Designing a helical minibinder against GrpE

How can a small, soluble protein cover a long, largely nonpolar surface that has charged residues scattered along it? This site on GrpE from Phycisphaerales poses that problem across both helices and strands. Burying nonpolar side chains is generally favorable, whereas a polar group that loses its water needs a new partner.

Target sequence: MTETRNDMPTEHETAAEAARLEAEAEASAAGAETAAIIDRLQQERDDAIAARQRALADFANYQRRSRENEQRERFNGVVAVLRTLLPVLDHFEIAVSQDASRLTVEQLLGGVKMVQAELIKALETHGVQKIEARRGEEFDPYRHEAVLRQPAADVKPNHVVSCLQSGVMVGDMVLRPAKVAVAPEGE

The starting binder has 66 residues and two helices: SHEEISEEEQEELQELFNELIEELFDLIPDLIDAIENGELGEAIELMIEISEVIEELIEVLVEMAS

The two are predicted to dock like this:
């Protein structure tokens, strides 16, 4: 139980202690090598996480900039509506407030036609397009409605003789086709 | 107000816009006809009506842009 054996370890006890010390040294070296591998993998993971976070931040910045551009475009759209349509309202208010007996028919018609042109141009910026059909133009069943067949020596069969009423589109949608007279096919 | 109008609200505004545009394109030729025929009272009433339609168009376009 106690150290009553000789004070000096036997050759076998010394050899066992040396083998244990070697095993501890090998385990310590393996642990250090494992720790170095773990540190390398952690650094690679941290680098990948940082790269992903930078990519996410860049994407968020692009999204924010895109939303800011959309808001600016919306504000500019509102301003364009007001700049183009408020003068039209002003011209109509002036006409309503005037004694029409002071104007000639030509002056009043000229003013109204100018306001009409301003209105059409303003509405074009908002996706509205006037559908007009010119004499001699080919009949287009998507944009035109033939409401009258009228002989015309200078117009090919199934071509427009005259535009009786303008049409209108909003975007790609025809709200109202142009009403046209077309040359009959039997000619 | 929030920046995103619901899809249902966008459709309702588009339908109203289309209706106002159709009405406007009916009223303008009527106004020209009234002036050409010397019907100045009717011309004044049509100008007022067109102004009201344009005011509604402005409101709709502002709402669609907001």
């Amino acid at each position: 139980m106690t150290e009553t054996r000789n004070d000096m370890p036997t050759e076998h006890e010394t050899a066992a202690e040396a083998a244990r010390l070697e095993a501890e040294a090998e385990a310590s070296a393996a642990g250090a090598e494992t720790a170095a591998i773990i540190d390398r993998l952690q650094q690679e993971r941290d680098d990948a996480i940082a790269a992903r976070q930078r990519a996410l931040a860049d994407f968020a910045n692009y999204q924010r900039r895109s939303r800011e551009n959309e808001q600016r475009e919306r504000f500019n759209g509102v301003v364009a509506v007001l700049r183009t349509l408020l003068p039209v309202l002003d011209h109509f208010e002036i006409a309503v407030s005037q004694d029409a007996s002071r104007l000639t028919v030509e002056q009043l018609l000229g003013g109204v036609k100018m306001v009409q042109a301003e209105l059409i141009k303003a509405l074009e910026t908002h996706g509205v397009q006037k559908i007009e059909a010119r004499r001699g133009e080919e009949f287009d069943p998507y944009r035109h409605e033939a409401v009258l067949r009228q002989p015309a020596a200078d117009v090919k069969p199934n071509h427009v003789v005259s535009c009786l009423q303008s049409g209108v589109m909003v975007g790609d949608m025809v709200l109202r086709p142009a009403k046209v007279a077309v040359a009959p096919e039997g000619e | 107000s929030h920046e995103e109008i619901s899809e249902e609200e966008q459709e309702e505004l588009q339908e109203l816009f289309n209706e106002l545009i159709e009405e406007l394109f009916d009223l303008i030729p009527d106004l020209i006809d009234a002036i050409e025929n010397g019907e100045l009272g009717e011309a004044i009433e049509l100008m007022i009506e067109i102004s009201e339609v344009i005011e509604e168009l402005i409101e709709v376009l502002v709402e669609m842009a907001s």

All structures and binding effects described here come from computation, and none is an experimental observation. Each mutant is compared with the parent sequence, meaning the best design so far, and scoring above it means being predicted to be a better binder. Replacements are always in the binder.

1. E3P scores level with the parent sequence. Position 3 lies in a loop near the binder's N terminus, where neither glutamate nor proline keeps in contact with the target, which probably explains the indifference. The parent keeps E3.

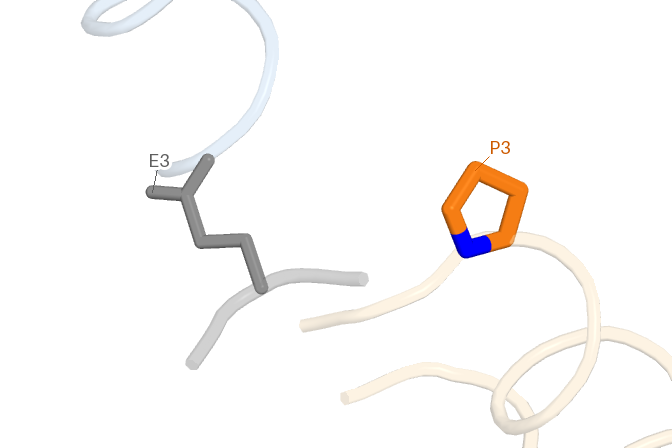
E3P, with the old binder laid onto the new pose and no target residue near enough to draw; close-ups show the old side chain gray, the new one orange and target residues blue. These views use one predicted model apiece and draw its polar contacts as dashes; a bond that most other predictions lack is treated as absent in the text.

2. V62Y scores below the parent. In helix 2, the valine rests against target V78, a match of two small nonpolar groups. Tyrosine may be too bulky here, but the mutant cannot be placed reliably on the target, so no contacts support that reading. V62 stays.

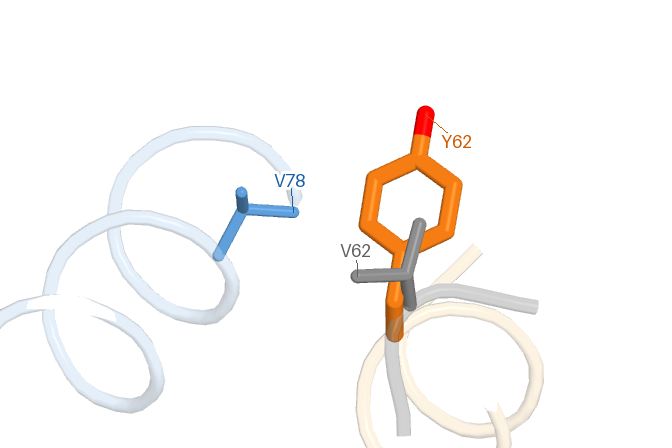
V62Y beside target V78.

3. With I35A, the binder scores below the parent. The isoleucine, in helix 1, fits against target L108, L109 and V112. Alanine's single methyl group would presumably leave this nonpolar patch poorly covered, although the mutant's binding geometry is uncertain. I35 is retained.

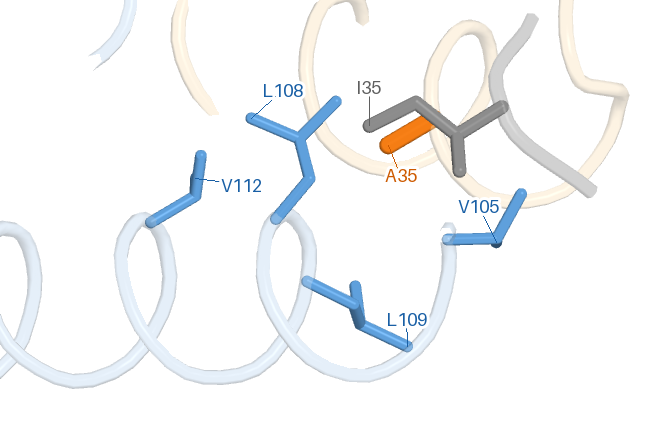
I35A with target V105, L108, L109 and V112.

4. E22L scores far above the parent. The glutamate in helix 1 only grazes target L175, while leucine lies against both L175 and R176 of the target. Arginine has a hydrocarbon stretch beneath its charged tip, so it too can accept a nonpolar neighbor. The added packing seems to outweigh the loss of a backbone hydrogen bond between binder F25 and target R176. This mutant becomes the parent sequence.

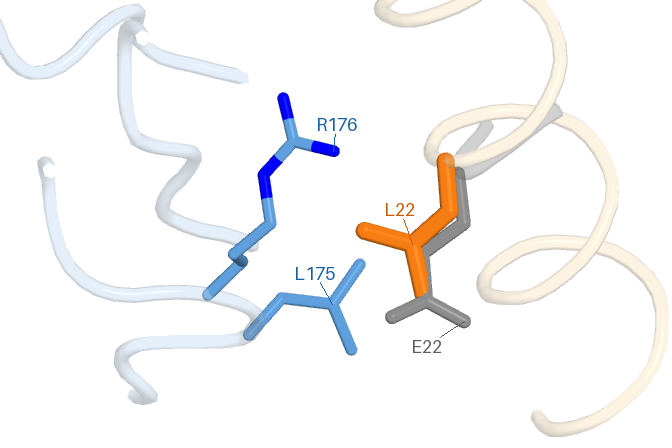
E22L with target L175 and R176.

5. I35A, now made alongside L22, scores far below the parent. Alanine still reaches target L108 and L109 but loses V112. Taken with mutant 3, this suggests that the patch needs a side chain large enough to fill it. The replacement is dropped.

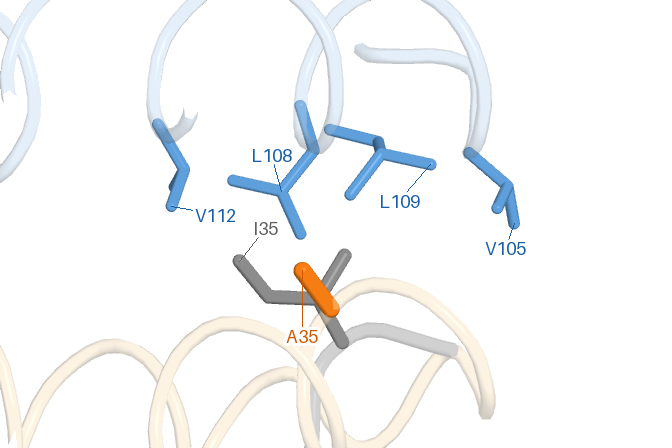
I35A in the L22 background, with target V105, L108, L109 and V112.

6. L31A scores about the same as the parent. The leucine in helix 1 touches target V112, and alanine has no lasting contact. Binder M47 now reaches target V112, which may compensate, while binder F25 loses target I120. Evidently not every nonpolar contact matters equally. The parent keeps L31.

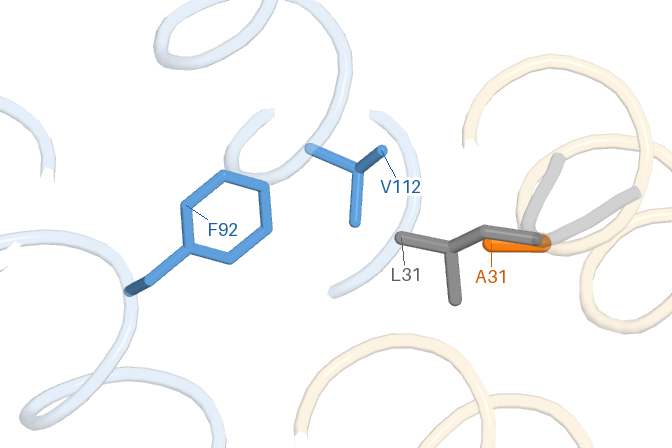
L31A with target F92 and V112.

7. F25E scores far below the parent. From helix 1, the phenylalanine ring lies against target I120, V128, K130 and V168. Glutamate might seem a good partner for the lysine, but it removes the ring and puts a charge among mostly nonpolar groups. That is a likely cause, though the mutant has no dependable pose to inspect. F25 stays.

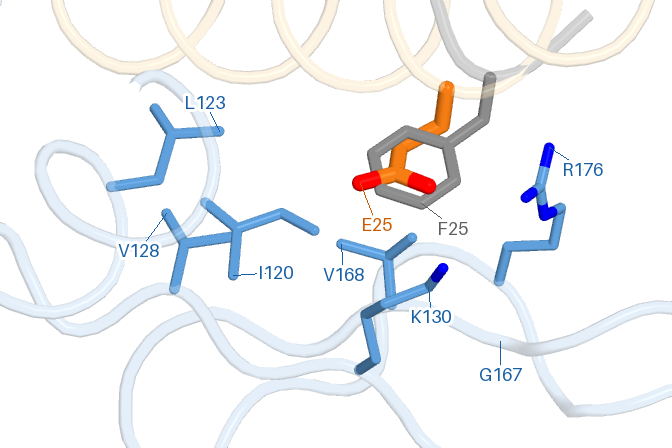
F25E with target residues including I120, V128, K130, V168 and R176.

8. The combination of I28L, I35F and L57Y scores far below the parent. In the parent's helix 1, I28 meets target Q116 and I35 meets target L108, L109 and V112; in helix 2, L57 just brushes target L123. The mutant's placement is unresolved. Two new rings could crowd the interface, but no single replacement can be blamed, and none is kept.

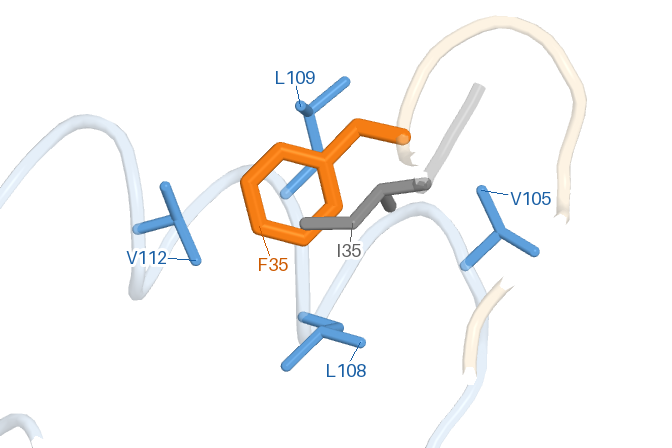
I35F, with the mutant laid onto the parent's pose, near target V105, L108, L109 and V112.

9. N18H scores far below the parent. The asparagine in helix 1 contacts target L175, and histidine extends this to target V170 and M173. These contacts do not explain the decline, and they show that touching more residues need not improve a design. N18 remains.

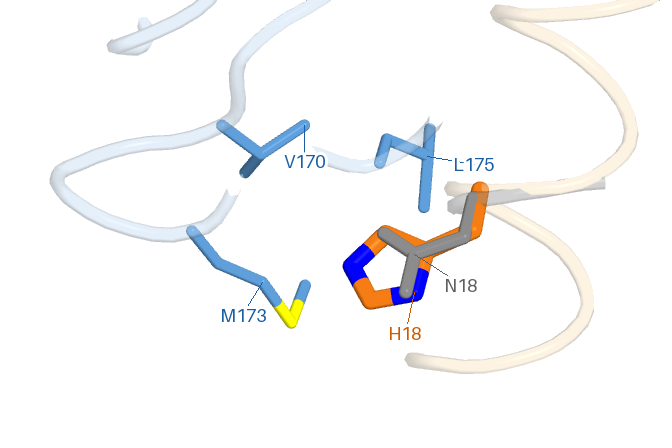
N18H with target V170, M173 and L175.

10. Together, L22W, F25Y and M47W score far below the parent. All three enlarge side chains already at the interface: L22 on target L175 and R176, F25 on the patch around target V128, and M47, in helix 2, on target F92, A95, V96 and L108. Overfilling is plausible, but the modelled complex is unreliable and the effects cannot be separated. The parent is unchanged.

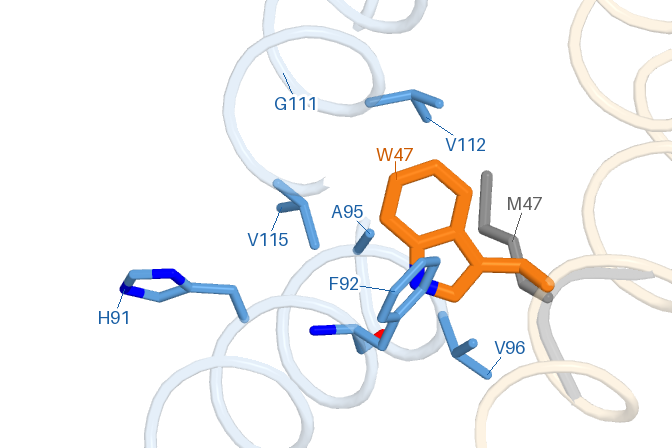
M47W, with the mutant laid onto the parent's pose, near target residues including F92, A95, V96 and V112.

11. N18W scores far below the parent. Tryptophan keeps the contact with target L175 and adds target V128 and V170, but the binder shifts. Binder F17 loses those same two valines and binder I21 loses target V128, although new contacts appear, such as F17 with target V81. The large ring appears to displace its neighbors. Since histidine also fares badly, position 18 may suit a small side chain, and asparagine is kept.

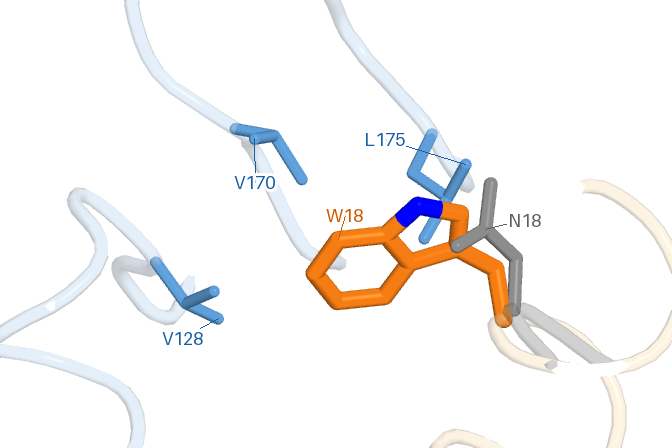
N18W, with the old binder laid onto the new pose, beside target V128, V170 and L175.

12. I48R scores above the parent. The isoleucine in helix 2 has no persistent partner, whereas arginine lies along target E93 and forms a salt bridge with it. The binder also moves, gaining contacts such as L40 with target V96 and losing others such as I50 with target F92. Charge pairing is a reasonable explanation, though the repositioning may contribute. R48 joins L22 in the parent sequence.

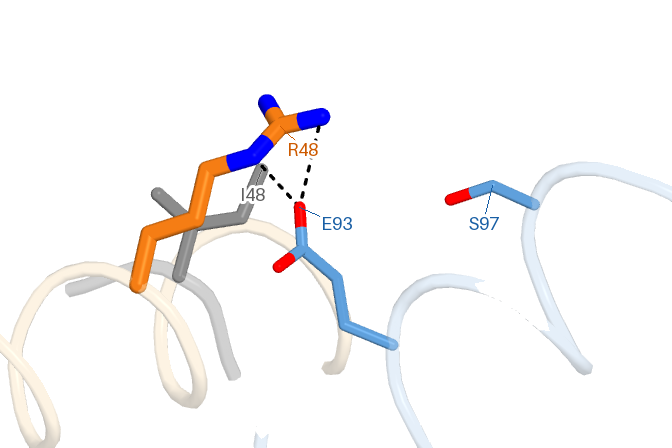
I48R with target E93 and S97.

13. Q10R scores on a par with the parent. The glutamine, early in helix 1, makes no regular contact, and arginine only skims target Q71. The position is probably too peripheral for this change to matter, and Q10 stays.

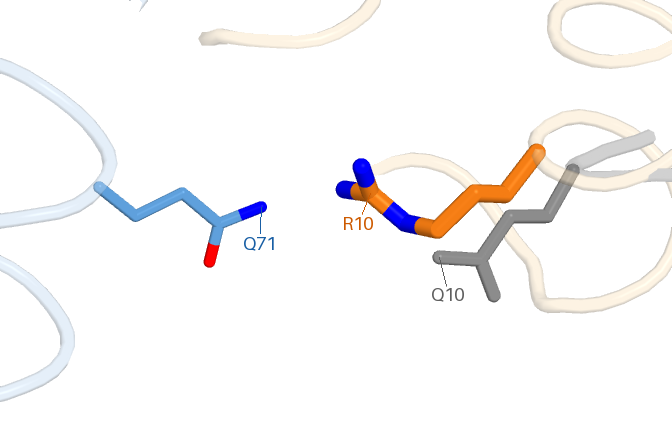
Q10R near target Q71.

14. A mutant carrying I28M, L31A and M47Q scores above the parent. Where I28 touches only target Q116, methionine also reaches target I120 and gains a backbone hydrogen bond with Q116. Position 31 gives up target V112 and only grazes Q116. Position 47 keeps target F92, exchanges target E93 and L108 for V112, and as glutamine also hydrogen-bonds to Q116. The pose shifts, bringing binder I32 onto target V112 and Q116 while some contacts gained in mutant 12 disappear. Satisfying a polar target residue amid nonpolar ones may be the benefit. L31A alone is neutral in an earlier parent, but here the credit belongs to the set, and all three are carried forward.

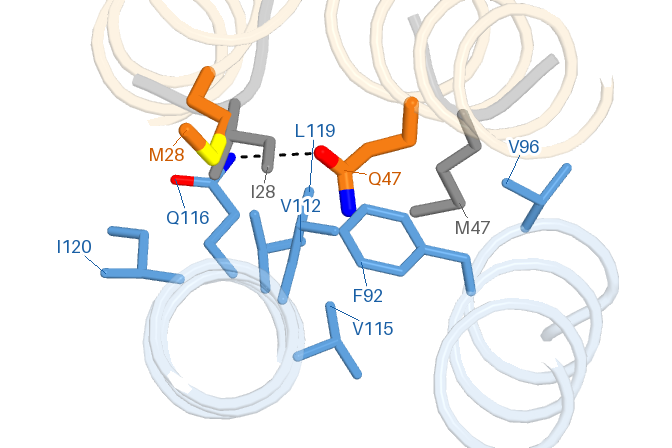
M47Q and I28M with target residues including F92, V112, Q116 and I120.

15. F25D, Q47H and S66G together score far below the parent. Aspartate trades the ring's packing against target V128, K130 and V168 for salt bridges to target K130 and R176. Histidine keeps target F92 and V112 and adds V96, but loses the hydrogen bond to target Q116. At the binder's C terminus, glycine makes a backbone hydrogen bond with target R74, which serine hardly touches. Losing the ring is a likely cost, given F25E, but this mutant does not isolate it. None of the three is kept.

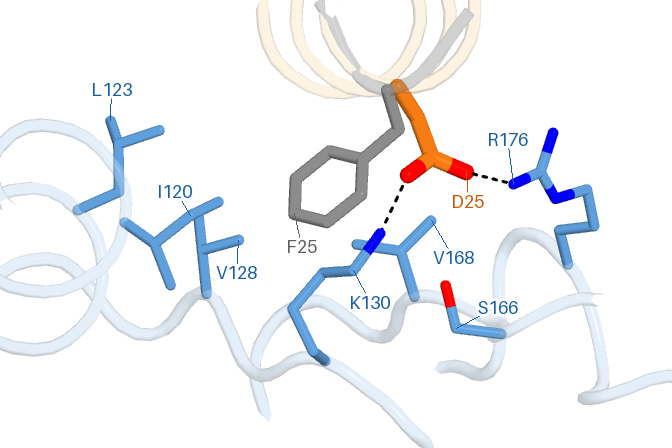
F25D with target residues including V128, K130, V168 and R176.

The best design is mutant 14, which carries E22L, I28M, L31A, M47Q and I48R. It scores far above the starting binder, and its interface is predicted with confidence.

Final sequence: SHEEISEEEQEELQELFNELILELFDLMPDAIDAIENGELGEAIELQREISEVIEELIEVLVEMAS

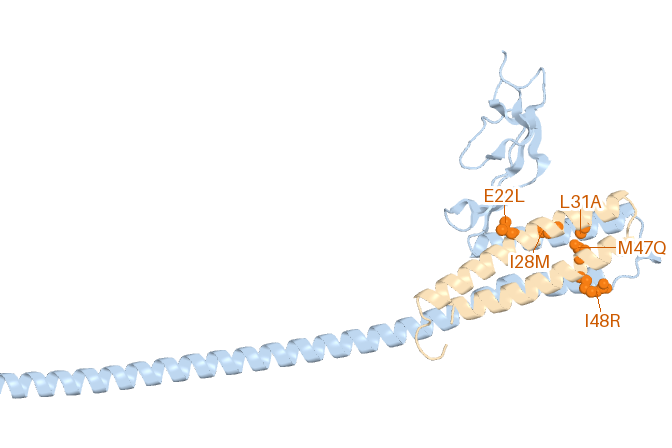
The final complex, with the target pale blue, the binder pale orange and side chains that differ from the start as orange spheres.

For this target, the predictions favor a nonpolar face with side chains of well-matched size. On binder helix 1, the clearest preferences are leucine at 22 against target L175 and R176, phenylalanine at 25 against target V128, K130 and V168, and isoleucine at 35 against target L108, L109 and V112. Binder F17, I21, I32, I54, I58 and L61 extend that face in the model, although their individual roles are untested.

Polar groups appear to be favored where they add a partner while preserving packing. Binder M28 and Q47, introduced with A31, engage target Q116. Arginine is preferred to isoleucine at 48, but in the final design it rests on target V96 without the earlier salt bridge, so that pairing may be dispensable. The predictions disfavor an acid at 25, alanine at 35, the rings tried at 18 and 62, and the tested combinations that enlarge several interface residues at once.